# Designing a minibinder for a bacterial phosphotyrosine protein phosphatase

The binder covers a surface of this phosphatase made of several loops and one side of a helix. It is rich in arginine and lysine, with a tryptophan and a valine among them. The binder is a helical protein of 93 residues.

Target sequence: MTNVLFVCSRNRWRSPTAERIYRGKAGLNVRSAGTSKVAVHPLTADDVAWSDVIILMEDKHKSRMTAAFPDGIRYKDIHVLGIPDDYRFMQPELVEELTQAIDAILFPQE

Starting binder: SLRKRIKEAKKSPEKVTTEEVRPLVEAAMDEAREAKEKSKNPEIVKEMEEAGKLIQKLFKELEASKNMSEQERVFLTDDILDLLSELLFFIEQ

A model of the two together, with the target as the first chain:
Amino acid sequence: MTNVLFVCSRNRWRSPTAERIYRGKAGLNVRSAGTSKVAVHPLTADDVAWSDVIILMEDKHKSRMTAAFPDGIRYKDIHVLGIPDDYRFMQPELVEELTQAIDAILFPQE
Amino acid sequence: SLRKRIKEAKKSPEKVTTEEVRPLVEAAMDEAREAKEKSKNPEIVKEMEEAGKLIQKLFKELEASKNMSEQERVFLTDDILDLLSELLFFIEQ
Repeated sequence: MTNVLFVCSRNRWRSPTAERIYRGKAGLNVRSAGTSKVAVHPLTADDVAWSDVIILMEDKHKSRMTAAFPDGIRYKDIHVLGIPDDYRFMQPELVEELTQAIDAILFPQE
Repeated sequence: SLRKRIKEAKKSPEKVTTEEVRPLVEAAMDEAREAKEKSKNPEIVKEMEEAGKLIQKLFKELEASKNMSEQERVFLTDDILDLLSELLFFIEQ
């Protein structure tokens, strides 16, 4: 089982969509969180410790996570997708972009 | 436009001052007030009100920042800009 943590700012749109797409996928446990203090689920040290792979939507999310948990992320497998805050929850274009990018990370072609 | 100004500000929140945030907040709140009066969707109105409350709360914190570090100021500014984008999304629904 691979523990995957999806992170954006508010945890309303991008990261919950990723969580929903990969919920129940064989071999994965998934969570989502937000870097904002007003996120639906604000990112915690326990989330970072739980994770094997951390997938963030933008560079600023990585910077903010690194500032808050420098020791916790030291050896984590971290990816930044570069997906802007232009989508709503489960918007088809967001689902397509997330699926393409995350599959390439989690299920790379042999 | 207000949407463009907010999008541009979000690219480099460290370069955005509290004085620059205030007119963005004021303009977004004015647009939200008009949109709420015209809206026939109670869920959209609820979303605009919730985002507006958070924006006002965080902006008061930003204005009261006597001992706030530069990093804290930048994070708070970025949180406000994210909420402004969220509010504008609902205004346009």

All structures and binding changes here come from computation, not measurement. Each round mutates the current lead, the best design so far, and is compared with it. Residues belong to the binder unless identified as the target's.

## Helices 4 and 2

Problem 1. What do F75→Y and S85→T, both in helix 4, do to the starting binder?

Solution. Predicted binding is improved, and this variant becomes the current lead. F75 rests against target R64 and A67, with a backbone hydrogen bond to R64, whereas Y75 keeps only the packing against R64. T85 grazes target D85, which serine does not steadily reach. These contacts do not explain the gain, and neither mutation can be credited alone.

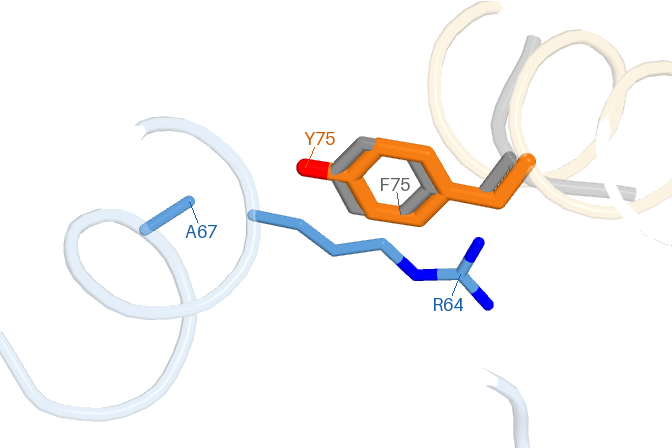
F75→Y beside target R64 and A67, with the old side chain gray, the new one orange and target residues blue. Only one of the repeated predictions is pictured each time, with dashes for its possible hydrogen bonds; the description keeps to bonds found in a majority of the models.

Problem 2. How does the current lead respond to Y75→E and F89→V in helix 4?

Solution. The variant is expected to be a weaker binder and is set aside. E75 still lies against target R64, and V89 against target W13 and R88. With the partners unchanged, the smaller side chains may simply cover less surface.

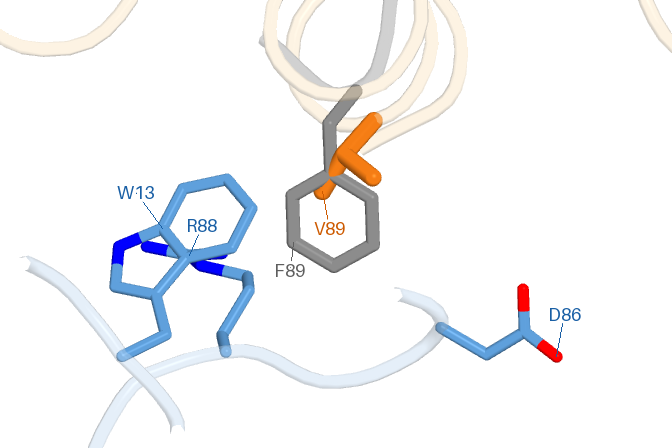
F89→V near target W13, D86 and R88.

Problem 3. What follows from R33→E in helix 2?

Solution. Predicted binding is essentially unchanged, so the current lead stays. Neither side chain makes steady contact with the target, which probably explains why reversing the charge matters so little.

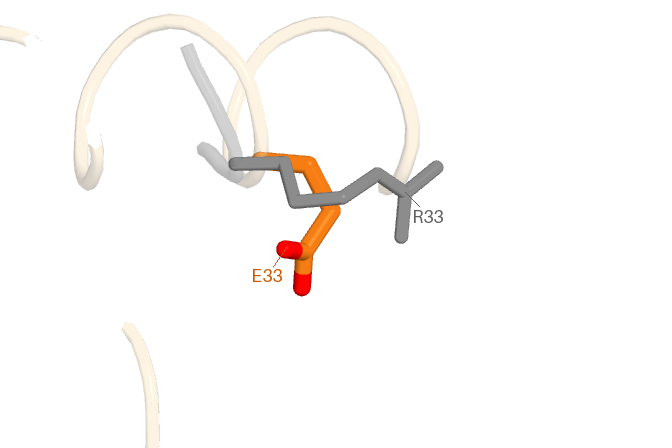
R33→E, with no target residue close enough to draw.

## Helices 3 and 4 over the target's loops

Problem 4. What happens with L54→R and L58→F in helix 3, plus L83→V in helix 4?

Solution. Predicted affinity is much lower, and the mutations are dropped. L54 brushes target R10 and V38, while R54 settles against V38. F58 adds target K37 to leucine's contact with V38. V83 only skims target R10 and V38, where L83 sits firmly against R10, and F90 loses target W13. Looser packing at 83, or a new positive charge facing a basic surface, could be responsible.

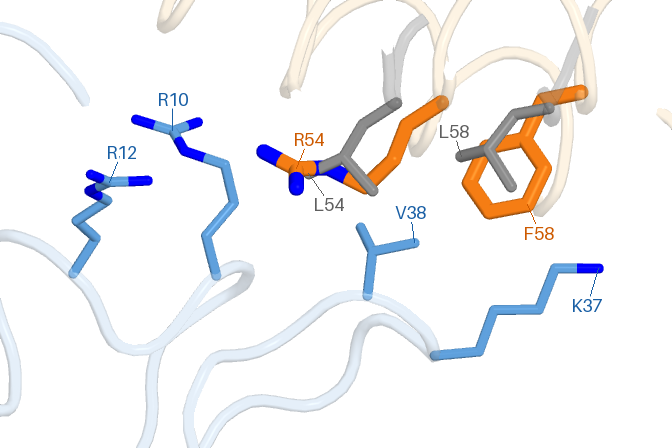
L58→F and L54→R with target R10, R12, K37 and V38.

Problem 5. How do D79→R and E86→D in helix 4 fare?

Solution. By the model, this variant is far less likely to bind, and it is discarded. In the current lead, D79 hydrogen-bonds to target S36 and forms a salt bridge with target R64, while E86 pairs with target R10 and R12. The variant cannot be placed reliably, so its contacts are unknown. Plausibly, arginine repels R64 and the shorter aspartate struggles to reach glutamate's partners.

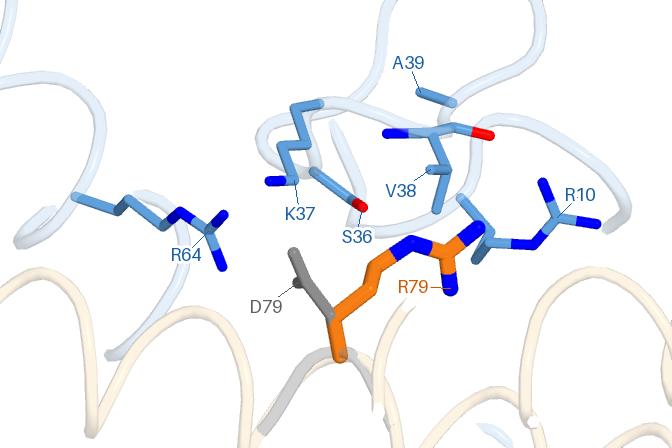
D79→R, laid onto the earlier design's pose, with target R10, S36, K37, V38, A39 and R64.

Problem 6. What is the effect of L58→F in helix 3 with L83→Q in helix 4?

Solution. The design is predicted to bind much more weakly and is not kept. F58 again touches target K37 and V38. Q83 gives up leucine's firm contact with target R10, and F89 loses target W13. Rounds 4 and 6 both enlarge residue 58 and remove L83, so either change could be the costly one.

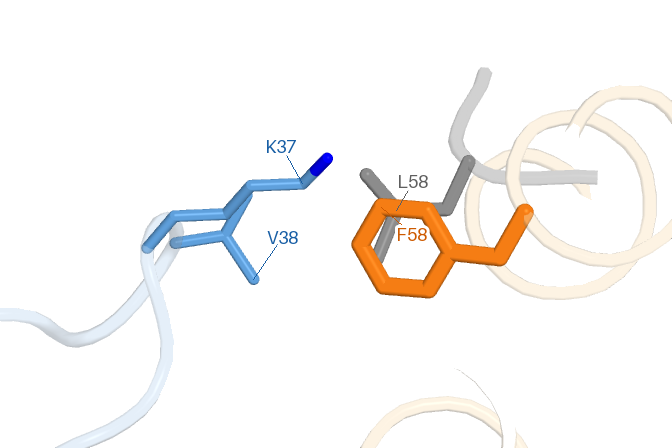
L58→F beside target K37 and V38.

Problem 7. What does E86→L in helix 4 do alone?

Solution. Predicted binding is sharply reduced, so E86 stays. Leucine lies against target R12 and W13 but cannot form glutamate's salt bridges to target R10 and R12. F90 also loses W13, and a new backbone hydrogen bond between D82 and R10 does not compensate. This single mutation suggests that the arginine pair needs an acidic partner.

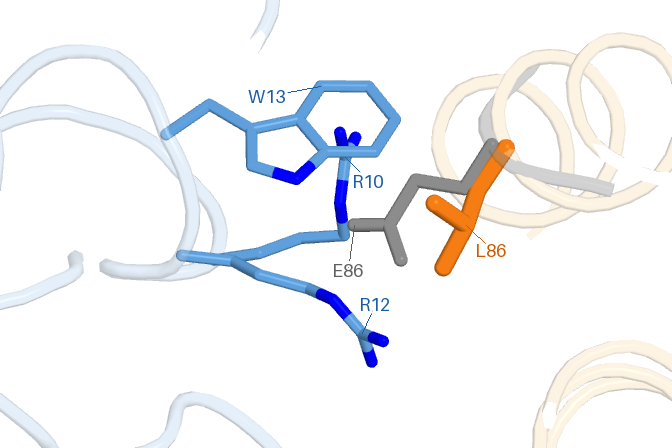
E86→L among target R10, R12 and W13.

## Around the target's W13 and R88

Problem 8. What comes of A51→T in helix 3, with L88→M and F89→I in helix 4?

Solution. This design is predicted to bind more tightly and becomes the current lead. I89 keeps phenylalanine's contacts with target W13 and R88 and adds target D86. Residues 51 and 88 have no steady target contact before or after. Elsewhere, R3 and K7 form salt bridges with target D86, and T85 settles against target D85. A closer fit along this acidic loop may help, though no mutation is isolated.

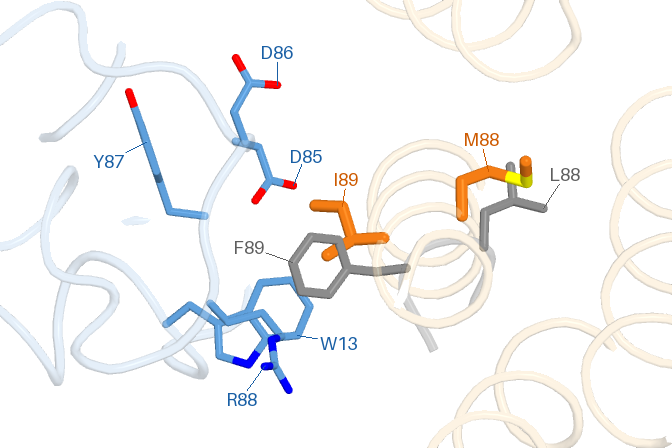
F89→I and L88→M near target W13, D85, D86, Y87 and R88.

Problem 9. What results from L54→V in helix 3, with D82→E and E86→R in helix 4?

Solution. A much weaker binder is expected, and the current lead stands. V54 retains target V38. E82 keeps aspartate's bonds to target S9 and K60 and adds a salt bridge to target R10, but approaches the like-charged target E58. R86 bonds to target D85 and the backbone of target Y87, yet puts a positive charge beside R10, where glutamate is attracted. R3, K7 and K10 also lose their salt bridges. Given round 7, the charge reversal is the likeliest cause.

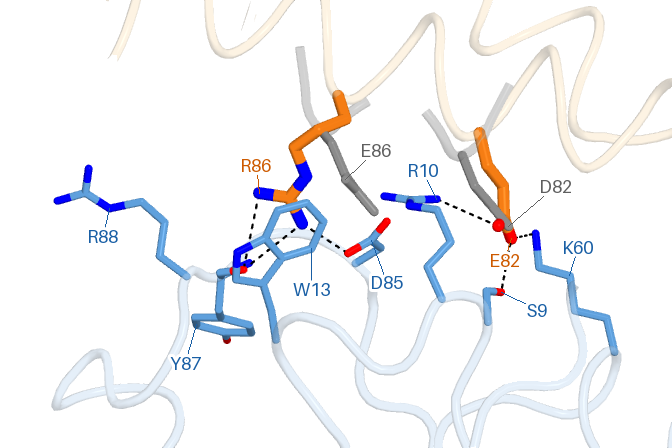
E86→R and D82→E with target S9, R10, W13, K60, D85, Y87 and R88.

Problem 10. What does F90→I, at the end of helix 4, do alone?

Solution. Predicted affinity is higher, making this the current lead. Both side chains rest against target W13, but with isoleucine, E47 gains a salt bridge to target R88 and T51 a hydrogen bond to target R12. The more compact residue may leave room for those polar partners to meet.

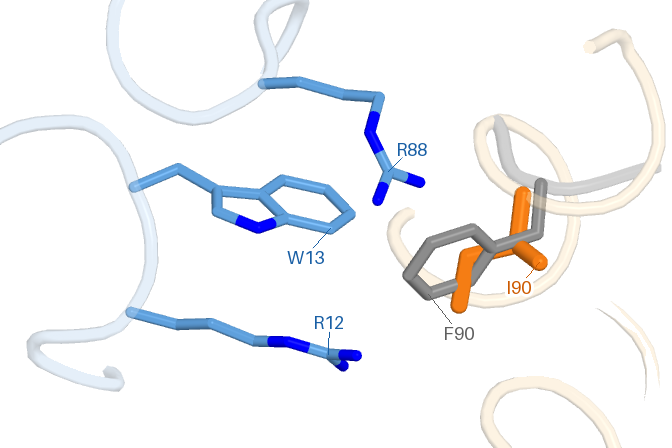
F90→I beside target R12, W13 and R88.

Problem 11. How do R3→Q in helix 1, E47→I in helix 3 and E86→H in helix 4 fare together?

Solution. Predicted binding is greatly reduced, and none is kept. Q3 loses the salt bridge to target D86, and I47 those to target R12 and R88. H86 still lies against target R10 and W13, but trades its salt bridges with R10 and R12 for a hydrogen bond to target D85. T51 also lets go of R12. The combined loss of charge pairing probably explains the result.

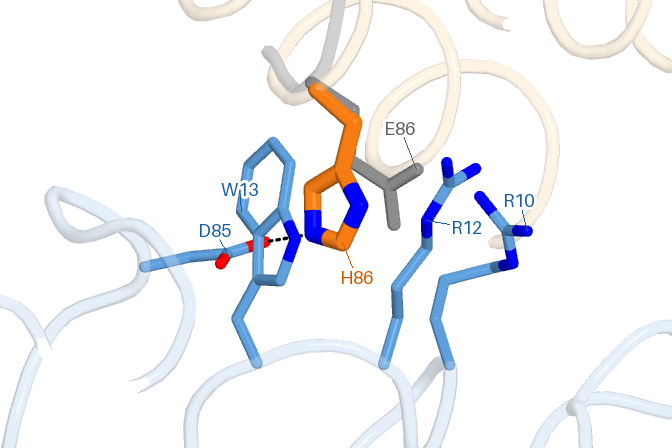
E86→H with target R10, R12, W13 and D85.

## From helix 1 to the end of helix 4

Problem 12. What follows from K7→H in helix 1 and D79→F in helix 4?

Solution. The model makes this variant much less likely to bind, so it is dropped. H7 loses a marginal contact with target D86. F79 leans on target S36 but lacks aspartate's hydrogen bond to it and salt bridge to target R64. Although D78 picks up R64, L58 loses target V38 and E61 loses target K37. The bulky ring may disturb the fit along that loop.

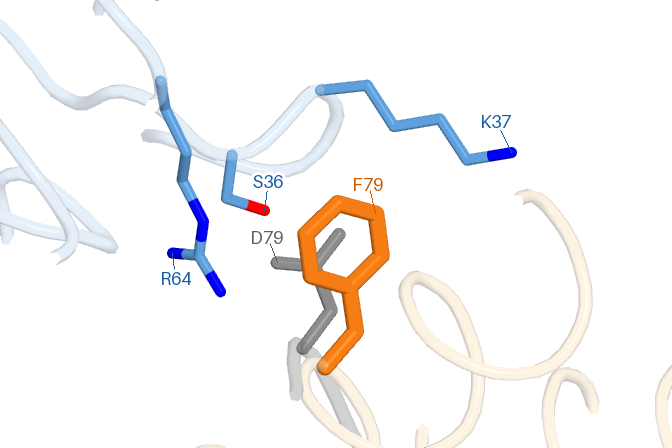
D79→F near target S36, K37 and R64.

Problem 13. What happens with K10→L in helix 1, plus L83→E and I90→W in helix 4?

Solution. Predicted affinity is far lower, and the current lead remains. L10 removes a like-charge approach to target K60, but also the salt bridge to target D85. E83 lies against target R10, as leucine does, without forming a salt bridge. W90 contacts target R88 instead of W13, and the bonds gained in round 10 disappear. Crowding by tryptophan is one possible cause.

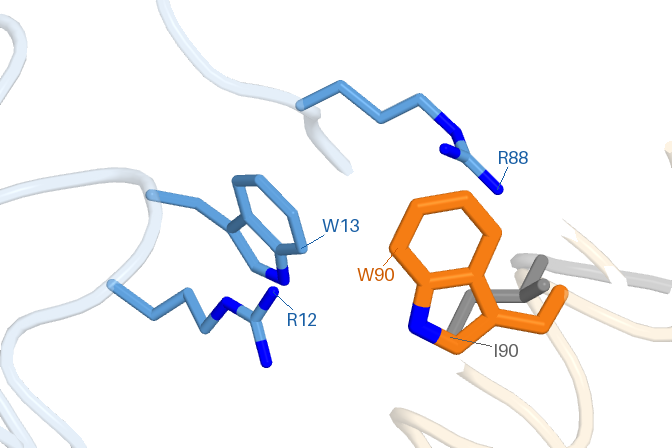
I90→W with target R12, W13 and R88.

Problem 14. What is the effect of N67→G, in the loop before helix 4?

Solution. Predicted binding stays about the same, and the mutation is not adopted. Neither residue steadily touches the target, and the loop apparently tolerates glycine's flexibility.

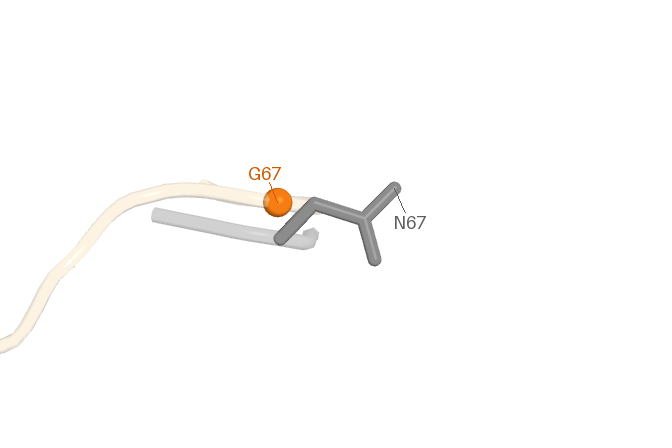
N67→G, with no target residue within drawing range.

Problem 15. What comes of A27→F in helix 2, with Y75→E and I90→E in helix 4?

Solution. Predicted affinity barely moves, so the current lead is retained. Residue 27 stays off the interface, and E75 keeps target R64. E90 holds target W13 and adds a salt bridge to target R12, while Q93 loses its hydrogen bond to target R88. Gains and losses may cancel. Since Y75→E is tolerated here, F89→V may be the costlier mutation in round 2.

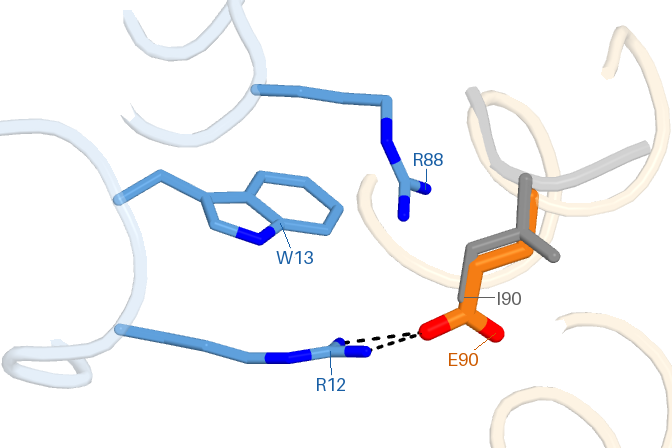
I90→E beside target R12, W13 and R88.

Problem 16. How do K7→Y in helix 1 and I90→F in helix 4 compare with the current lead?

Solution. The variant is predicted to bind more weakly and is set aside. Y7 loses lysine's slight touch on target D86. F90 keeps target W13, but E47 loses target R88 and T51 loses target R12. This mirrors round 10 and points to the ring at 90, although K7→Y may contribute.

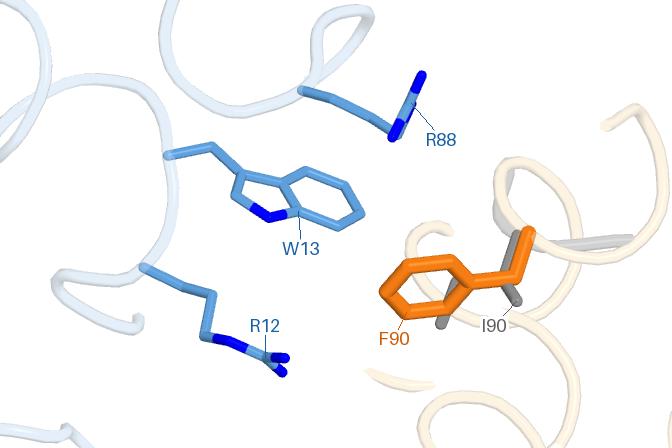
I90→F near target R12, W13 and R88.

Problem 17. What does K4→R in helix 1 do?

Solution. Predicted binding is effectively unchanged, and K4 stays. The mutation preserves the charge, and neither side chain steadily contacts the target.

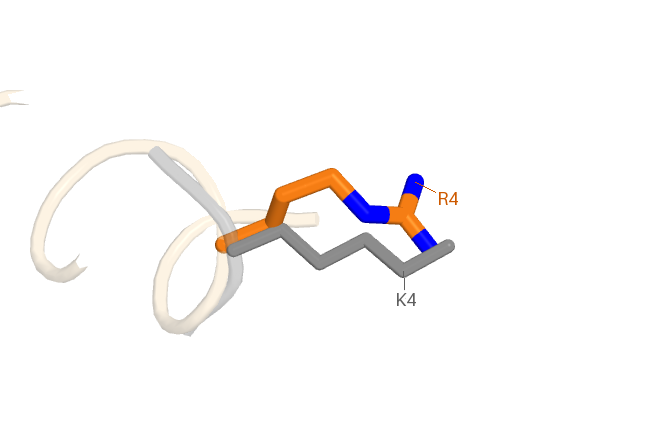
K4→R, with no target residue near enough to show.

## The whole interface

The best design is the one from round 10, carrying A51→T, F75→Y, S85→T, L88→M, F89→I and F90→I. It is predicted to bind much more tightly than the starting binder, with a confidently modelled interface.

Final binder: SLRKRIKEAKKSPEKVTTEEVRPLVEAAMDEAREAKEKSKNPEIVKEMEETGKLIQKLFKELEASKNMSEQERVYLTDDILDLLTELMIIIEQ

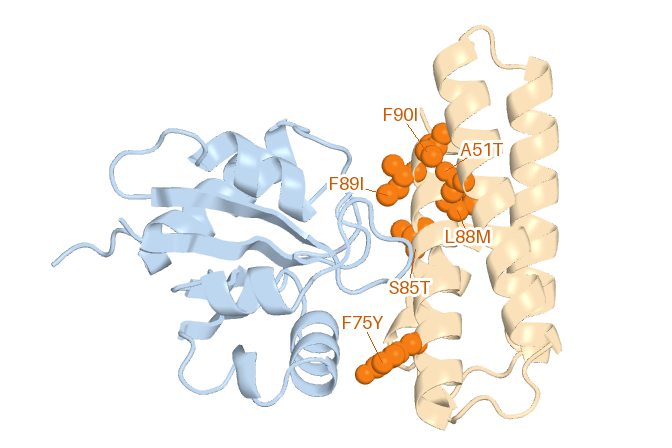
The final complex, with the target pale blue, the binder pale orange and side chains that differ from the start as orange spheres.

The predictions favor acidic residues facing this target's basic surface. The clearest case is E86 against target R10 and R12, since every variant replacing it has much lower predicted affinity. D79 also looks worth keeping against target S36 and R64, although it is only mutated in combination. E47 pairs with target R12 and R88, E61 with target K37, and D78 and D82 with target K60. R3 and K10 supply the opposite charge for target D86 and D85.

For packing, the predictions favor medium-sized aliphatic side chains: leucines 54 and 58 on target V38, L83 on target R10, and isoleucines 89 and 90 on target W13. Position 90 has the most direct evidence, and glutamate also appears tolerable there. The predictions argue against aromatic rings at 90, bulky or positive residues at 79, and removing the acid at 86. Single mutations at 4, 33 and 67, which lack steady target contacts, make little predicted difference.